Researcher: The target is a coil containing protein from unclassified Caudoviricetes: MATNTDTVFVTWVYANRTFDAMTENGCINFSTSIEELNSSLRAKGYERAGALEWRLKDEQNKTNRI

The starting antibody Fv, numbered sequentially along each chain, is: VH: EVQLVQSGAEVKKPGASVKVSCKASGYTFTNYEIHWVRQAPGQGLEWIGGIDPKNGEAFYRRKFQGRVTMTADTSTSTVYMELSSLRSEDTAVYYCARLVKYSNRFDYWGQGTLVTVSS VL: DVQVTQSPSSLSASVGDRVTITCRSSESISIEEDDYLLSWYLHKPGKAPQLLIYEASKRASGVPDRFSGSGSGTDFTLTISSLQPEDFATYYCQQGLYAPLTFGQGTKVEIK

Predicted starting complex, target first:
């Protein structure tokens, strides 16, 4: 996984009728169902950090979540 | 300290255009979208669209597509909304409001601009 | 478009009363089980609208404790625990999950 995928923002895209999961590098997933998108983000190792904000879980070597 | 200050009331004829300004202060202008909401007499609040001043990208409710244009001037921290081909049903108070992205709430609002369209 | 519908359209109450206003969304606006993009605003004629509650239950900065929000799924409530003279206004709910962002038709709270 490249840089700048640590944070994902979710937005509804009216033209596509999808929720798009966006990183600084672009869309990493989308779904017509926010429940499906949420499950997908968790499967990719993200956890919710805000209403429509996800952050890559500190499972690998991050010790700074204090 | 956050303020959104709008231009003054306008009286227009059907078929004309109106351009309302919204000057922002007290925060970093490019960090927040500015959206527009109107209230016609005796009616509730109606969302029109918004603009991201960081990149100038605007988006509009389908009903207004083709008649509305939103622009941002970062040098003056001002957003503009222009509505063309005015009709009497466009008579309303027009508000600009600051969107808090990703919780999608409007935390600060302008004072409103009355636009009256009458023959 | 996702519609939000308020009830009642108007009500009369006295200072000190507990006031309850409901908002129903035509579609679920749940992000997850406990998080909903539903906001409440207070609006007086000639004034700017004022944010009261966001994410269904979070009080905006500077908003008095007498205002609270609750609800889940499609059904949401704004409660004013003890109505004050400055609370006579029209109240609007707003959903923020889907574009276009949509507002309820308003609930006018008048003094008895």
């Amino acid at each position: 996984m490249a840089t700048n995928t640590d944070t994902v923002f979710v937005t509804w895209v009216y033209a596509n009728r999808t929720f798009d999961a966006m990183t600084e590098n672009g869309c990493i997933n989308f779904s017509t169902s926010i429940e499906e998108l949420n499950s997908s983000l968790r499967a990719k190792g993200y956890e919710r950090a805000g209403a429509l904000e996800w952050r890559l879980k500190d499972e690998q070597n991050k010790t700074n979540r204090i | 300290e956050v303020q959104l200050v709008q231009s003054g009331a306008e009286v227009k004829k059907p078929g004309a255009s109106v351009k309302v300004s919204c000057k922002a202060s007290g925060y970093t202008f490019t960090n927040y979208e500015i959206h527009w909401v109107r209230q016609a007499p005796g009616q509730g609040l109606e969302w029109i669209g918004g603009i991201d001043p960081k990149n100038g990208e605007a988006f509009y409710r389908r009903k207004f597509q083709g008649r509305v244009t939103m622009t941002a001037d970062t040098s003056t921290s001002t957003v503009y909304m222009e509505l063309s081909s005015l009709r009497s049903e466009d008579t309303a108070v027009y508000y600009c409001a600051r969107l808090v992205k990703y919780s999608n709430r409007f935390d600060y609002w302008g004072q409103g601009t009355l636009v009256t369209v009458s023959s | 478009d996702v519609q939000v519908t308020q009830s009642p359209s108007s009500l009369s109450a006295s200072v000190g009363d507990r006031v309850t206003i409901t908002c129903r969304s035509s579609e679920s606006i749940s992000i997850e089980e406990d998080d909903y993009l539903l906001s409440w605003y207070l609006h007086k004629p000639g004034k700017a609208p004022q944010l009261l509650i966001y994410e269904a239950s979070k009080r905006a900065s500077g908003v008095p404790d007498r205002f609270s929000g609750s609800g889940s799924g499609t059904d949401f409530t704004l409660t004013i625990s003890s109505l004050q003279p400055e609370d006579f206004a029209t109240y609007y709910c707003q959903q923020g999950l889907y574009a276009p962002l949509t507002f309820g038709q308003g609930t006018k709270v008048e003094i008895k």

What does the site look like?

Modeller: The target presents aromatic F9, W12, Y14 and F19, aliphatic I34, A51 and L52, polar N38, basic R42 and R48, and acidic E35 and E53. The antibody meets it mainly through CDR-L1, CDR-L3 and CDR-H3. All structures and outcomes here are computed predictions, with no binding measured.

Researcher: Light-chain A99 grazes target W12 and Y14. Does A99E make the antibody stick better?

Modeller: No, predicted binding stays roughly where it was. Glutamate only skims the same rings, so the starting design remains our reference.

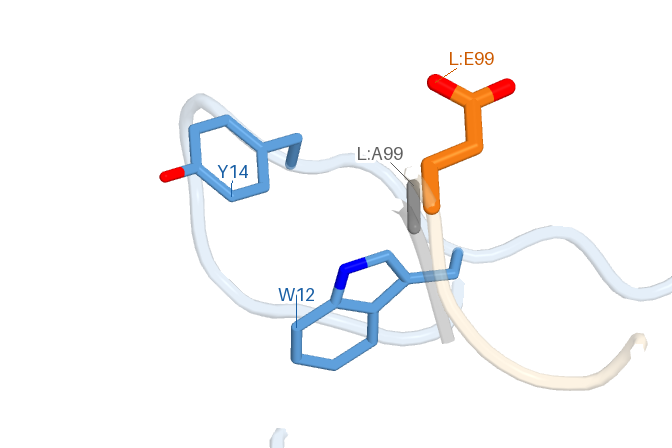
Light-chain A99E near target W12 and Y14, with the old side chain gray, the new one orange and target residues blue. These views use one predicted model apiece and draw its polar contacts as dashes; the text goes by what most predictions agree on, which may be fewer bonds.

Researcher: Light-chain E32 forms salt bridges with target R42 and R48, and light-chain D35 with R48. What is expected of E32Q+D35E?

Modeller: Probably diminished binding. The mutant cannot be placed reliably, so its contacts are unknown. Removing a charge beside two arginines may be costly, but the mutations' effects cannot be separated.

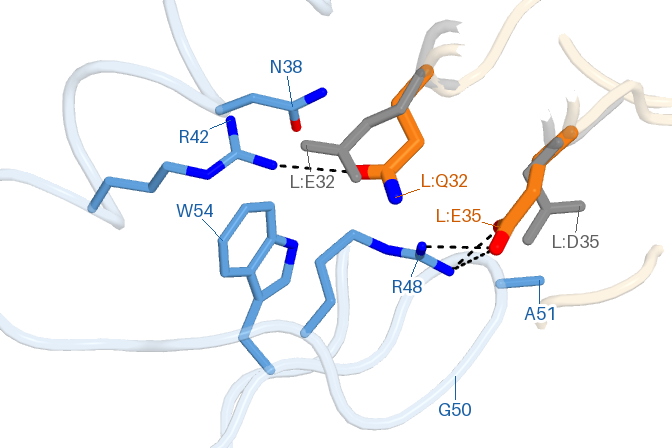
Light-chain E32Q+D35E with target N38, R42, R48 and nearby residues.

Researcher: Light-chain S30, in CDR-L1, brushes target I34. Is S30R better, worse or equivalent?

Modeller: Better, by prediction. Arginine forms a salt bridge with target E35, which plausibly outweighs the lost packing of light-chain I31 against target I34. S30R enters the reference.

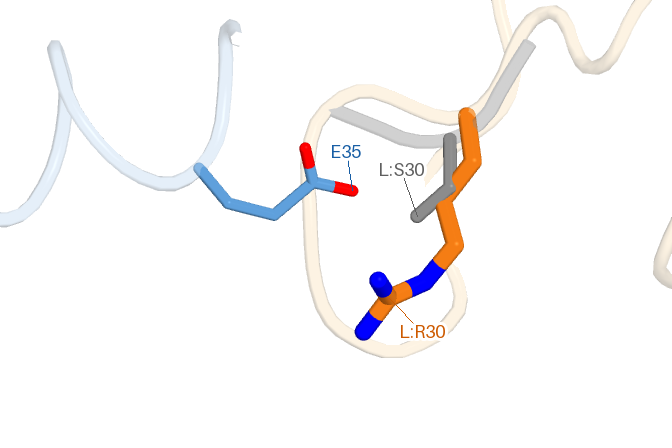
Light-chain S30R with target E35.

Researcher: Light-chain I31 rests against target A51 and L52, and its backbone hydrogen-bonds to N38. Where does I31L land relative to the reference?

Modeller: Below it in the predictions, with no dependable pose. Leucine is the same size as isoleucine, so shape may matter here.

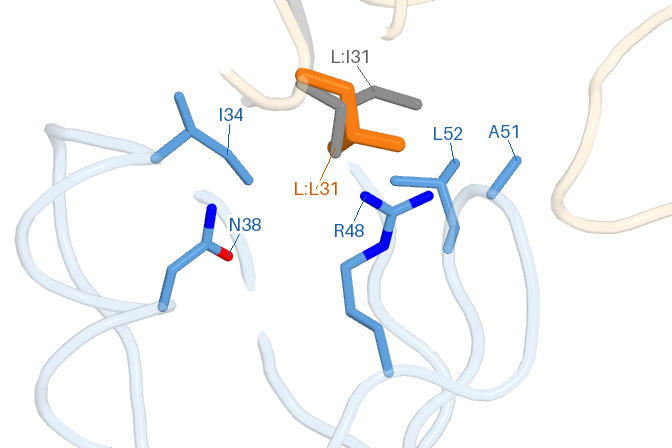
Light-chain I31L with target I34, N38, R48, A51 and L52.

Researcher: Light-chain D35 pairs with target R48. Tell me if D35I compromises binding.

Modeller: It doesn't; it strengthens predicted binding. Isoleucine trades the salt bridge for packing against target R48 and A51. Heavy-chain K101, Y102 and N104 gain packing against target F9, E53 and L52 respectively, though Y102 stops packing against L52. A nonpolar group probably suits the alanine and the arginine's hydrocarbon stem. D35I is carried forward.

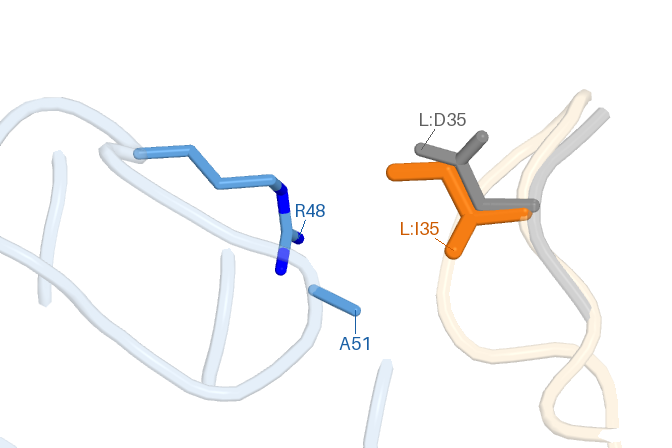
Light-chain D35I with target R48 and A51.

Researcher: Light-chain E32 bridges to target R42 and R48, while light-chain E55, in CDR-L2, lies against target A51. Say whether E32D+E55Y raises binding.

Modeller: It doesn't; predicted binding falls sharply. Both positions keep their contacts, but heavy-chain K101 and N104 lose theirs with target F9 and L52. That may reflect a disturbed CDR-H3 fit, attributable to either mutation or both.

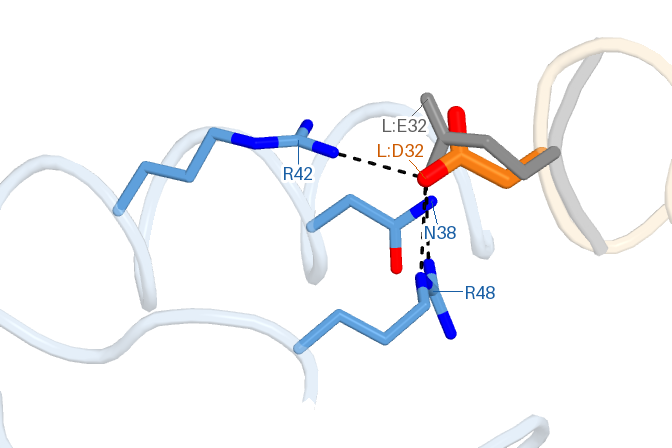
Light-chain E32D with target N38, R42 and R48.

Researcher: Light-chain A99 still only skims target W12 and Y14. Does A99E improve this newer reference?

Modeller: No, modelled binding hardly moves. Glutamate again makes little contact, suggesting a peripheral position, and alanine stays.

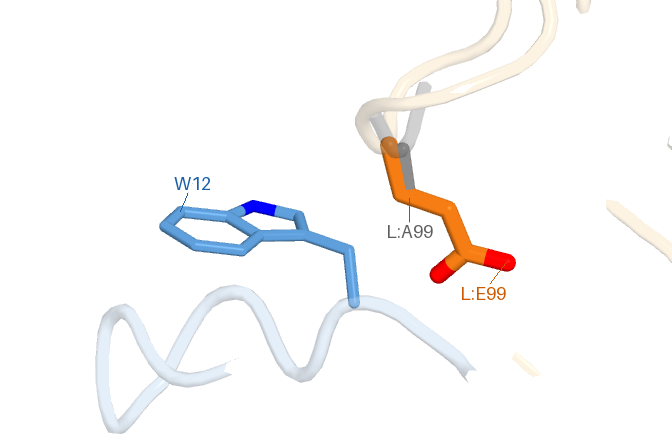
Light-chain A99E with target W12.

Researcher: Heavy-chain S103, in CDR-H3, lightly touches target A51 and L52. What should we expect of S103R?

Modeller: Probably weaker binding. Arginine gains a salt bridge to target E53, but heavy-chain K101, Y102 and N104 lose their packing against target F9, E53 and L52. The new charge pair apparently cannot repay those losses.

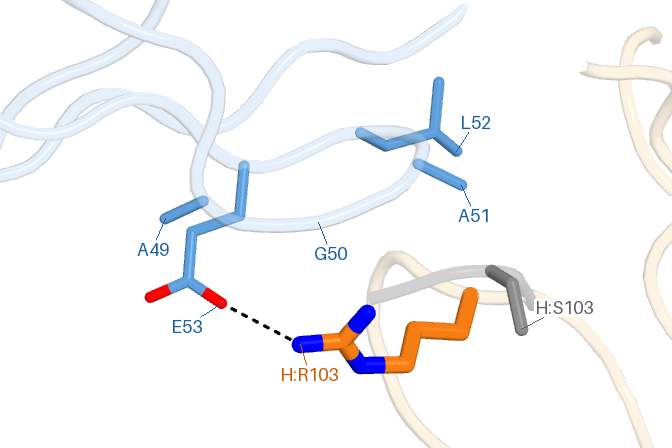
Heavy-chain S103R with the target stretch from A49 to E53.

Researcher: Evaluate heavy-chain S103L, at that same lightly contacting serine.

Modeller: A worse binder, as modelled. Leucine merely grazes target A51. Heavy-chain K101 loses target F9, and heavy-chain Y102 loses both its E53 packing and its backbone hydrogen bond to L52. Both replacements suggest that the loop fits best with a small residue here.

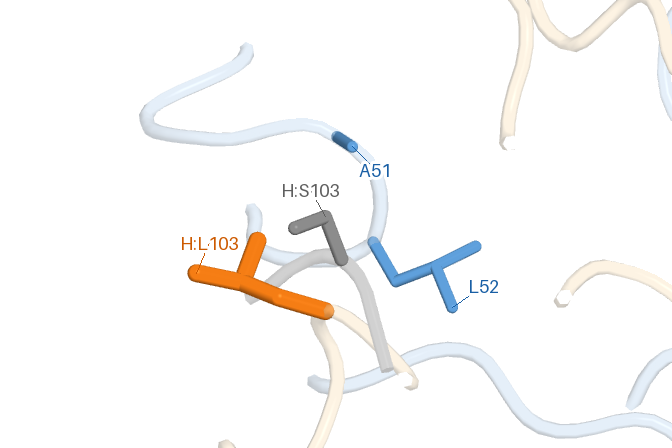
Heavy-chain S103L with target A51 and L52.

Researcher: In the current reference, light-chain R30 just brushes target I34, and light-chain L97, in CDR-L3, sits against target F19. Where does R30I+L97F land?

Modeller: Far below the reference in predicted binding. Isoleucine still only brushes target I34, while phenylalanine contacts both F19 and I34. Losing a possible partner for target E35 or crowding CDR-L3 could be responsible, but the contacts don't settle it.

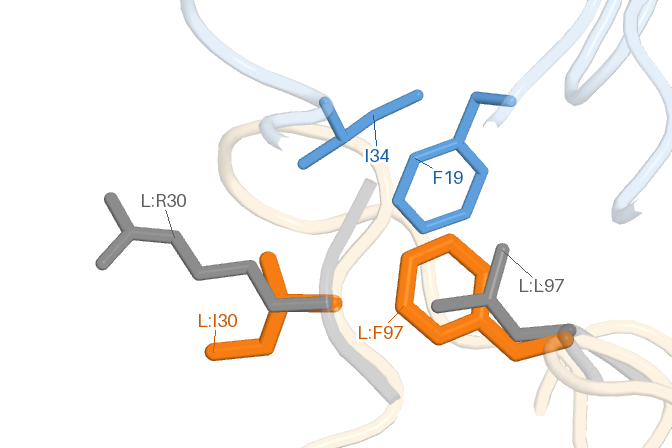
Light-chain R30I+L97F with target F19 and I34.

Researcher: Light-chain I31 now packs against target I34 and L52, with its backbone bonded to N38. Does I31M compromise binding?

Modeller: Yes, severely, according to the prediction. Methionine keeps those contacts, so they don't explain the drop. Taken with I31L, it hints that branching next to the backbone matters.

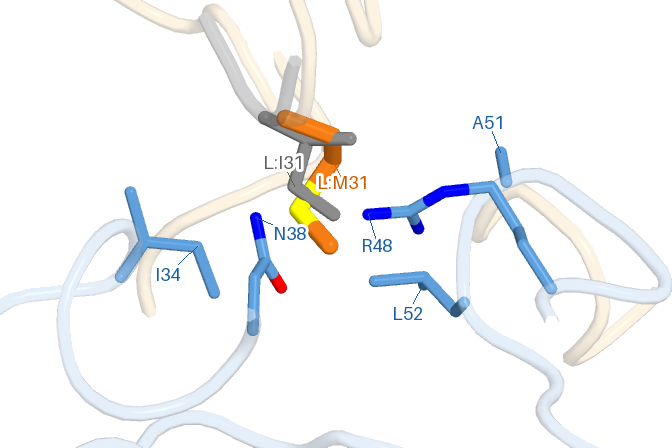
Light-chain I31M with target I34, N38, R48, A51 and L52.

Researcher: Light-chain L97 leans on target F19. Does L97N raise binding?

Modeller: It doesn't; it lowers computed binding. Asparagine scarcely reaches target W12 and F19, and heavy-chain K101 loses target F9. A short polar side chain probably covers this aromatic patch poorly.

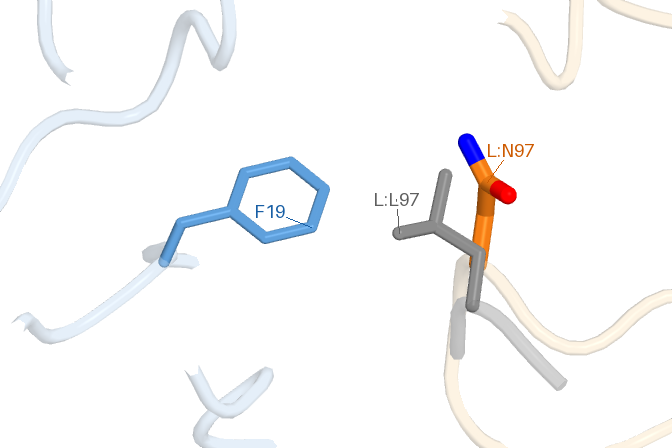
Light-chain L97N with target F19.

Researcher: Heavy-chain Y102 contacts target F9 and E53 and shares a backbone hydrogen bond with L52. Light-chain I31 contacts target I34, L52 and N38. Does heavy-chain Y102S + light-chain I31V make the antibody stick better?

Modeller: Yes, predicted binding improves greatly. Serine gives up the ring's packing but makes backbone-to-backbone hydrogen bonds with both target A51 and L52. Valine keeps target I34 and the N38 bond while releasing L52. Smaller side chains may let the backbones pair more closely, though neither mutation can be credited alone. Both join the reference.

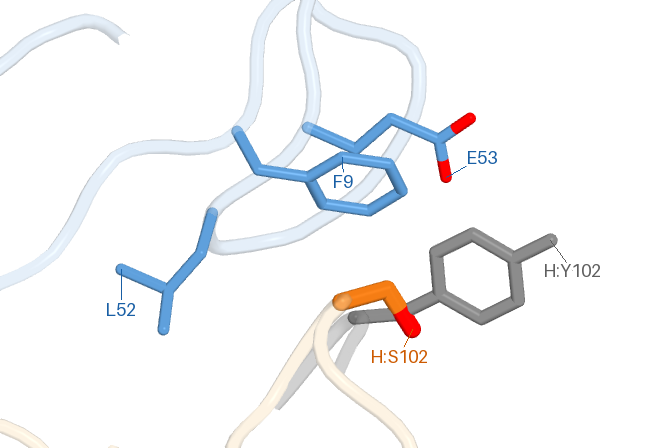
Heavy-chain Y102S with target F9, L52 and E53.

Researcher: Heavy-chain S102 has those backbone bonds, and light-chain Y98 lies against target W12 and F19. What is expected of heavy-chain S102L + light-chain Y98W?

Modeller: Probably much weaker binding. Leucine packs against target F9 and E53 but loses the A51 bond, while tryptophan keeps tyrosine's partners. Backbone pairing may be worth more than that packing, though Y98W could contribute too.

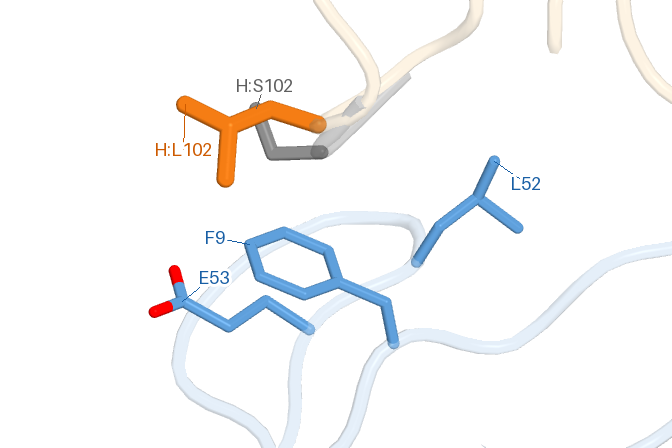
Heavy-chain S102L with target F9, L52 and E53.

Researcher: Light-chain V31 touches target I34 and bonds to N38, whereas light-chain D34 has no consistent target contact. Is V31S+D34R better, worse or equivalent?

Modeller: Far worse by prediction, with no trustworthy pose. Lost nonpolar packing or added positive charge in a loop facing target arginines might be the cause.

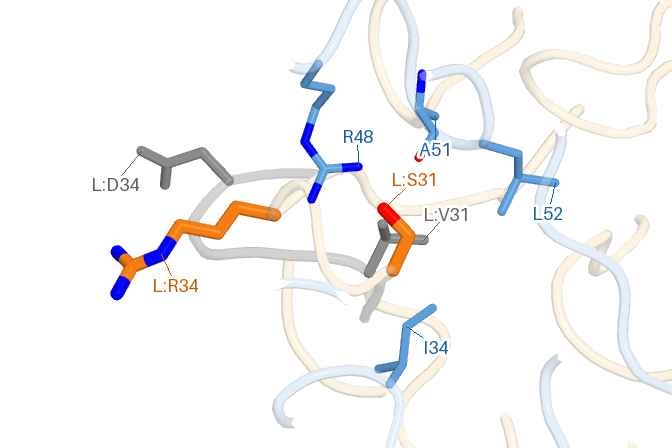
Light-chain V31S+D34R laid onto the reference pose, with target I34, R48, A51 and L52.

Researcher: Heavy-chain K101 rests on target F9, and light-chain Y98 on target W12 and F19. Where does K101E+Y98W land?

Modeller: Below the reference, as computed. Both positions keep their partners, leaving the decline unexplained. Y98W appears in two poorer mutants but never alone, so its share is uncertain.

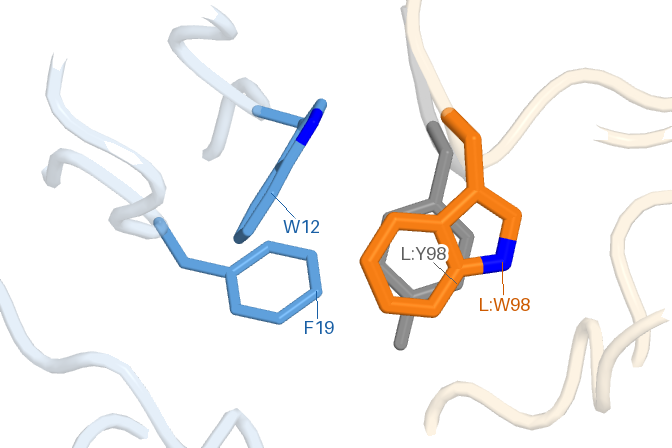
Light-chain Y98W with target W12 and F19.

Researcher: Heavy-chain S102 pairs with the backbone of target A51 and L52. Tell me if S102T compromises binding.

Modeller: No, predicted binding is intact. Threonine keeps the L52 bond and adds packing against target E53, perhaps offsetting the lost A51 bond. The reference keeps serine.

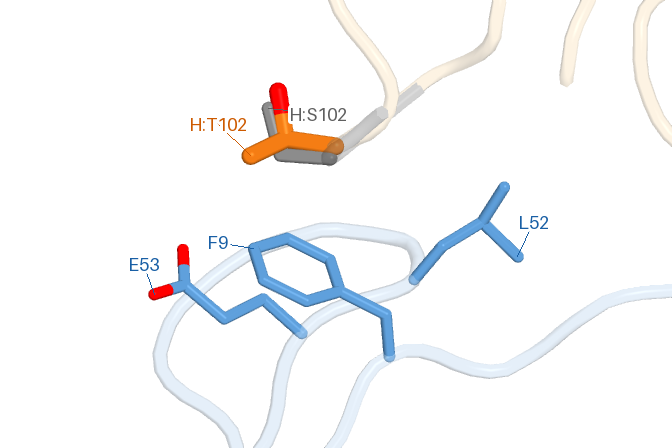
Heavy-chain S102T with target F9, L52 and E53.

Researcher: Light-chain V31 meets target I34 and N38, and light-chain L97 meets target F19. Say whether V31I+L97W raises binding.

Modeller: It doesn't; modelled binding drops steeply. Isoleucine keeps the N38 bond but exchanges target I34 for A51 and L52. Tryptophan spreads over target V10, F19, I34 and L52. The two larger residues may compete for space, so broader contact need not mean a better fit.

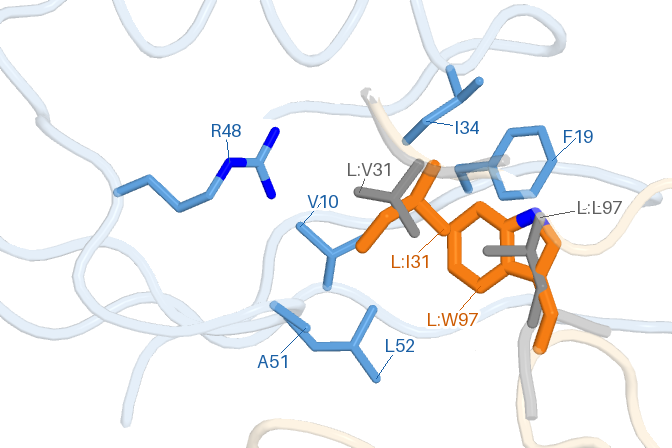
Light-chain V31I+L97W with target V10, F19, I34, R48, A51 and L52.

Researcher: Which design comes out best overall?

Modeller: The one carrying heavy-chain Y102S and light-chain S30R+I31V+D35I. It is predicted to bind far better than the start, with a confidently modelled interface.

Its sequence is: VH: EVQLVQSGAEVKKPGASVKVSCKASGYTFTNYEIHWVRQAPGQGLEWIGGIDPKNGEAFYRRKFQGRVTMTADTSTSTVYMELSSLRSEDTAVYYCARLVKSSNRFDYWGQGTLVTVSS VL: DVQVTQSPSSLSASVGDRVTITCRSSESIRVEEDIYLLSWYLHKPGKAPQLLIYEASKRASGVPDRFSGSGSGTDFTLTISSLQPEDFATYYCQQGLYAPLTFGQGTKVEIK

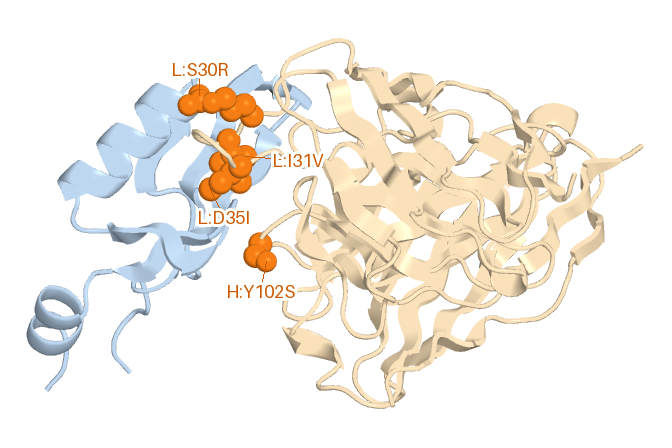
The final complex, with the target pale blue, the binder pale orange and side chains that differ from the start as orange spheres.

Researcher: What does this target want from a binder?

Modeller: In light-chain CDR-L1, the predictions favor arginine at 30 for target E35, glutamate at 32 for target R42 and R48, and nonpolar isoleucine at 35 against target R48 and A51. Light-chain 31 suits a compact, beta-branched hydrophobic residue, with its backbone bonded to target N38. Light-chain L97 and Y98 cover the target's W12 and F19 patch, while light-chain L37 and E55 meet target L52 and A51.

In the heavy chain, they favor serine or threonine at 102, pairing with the target backbone around L52, and a small residue at 103. Heavy-chain K101 and N104 flank these, against target F9 and L52.

They argue against leucine or methionine at light-chain 31, asparagine at light-chain 97 and bulk at heavy-chain 103, even when it adds a salt bridge. Aromatics at light-chain 97 and tryptophan at light-chain 98 also look unfavorable, though that evidence comes only from paired mutations.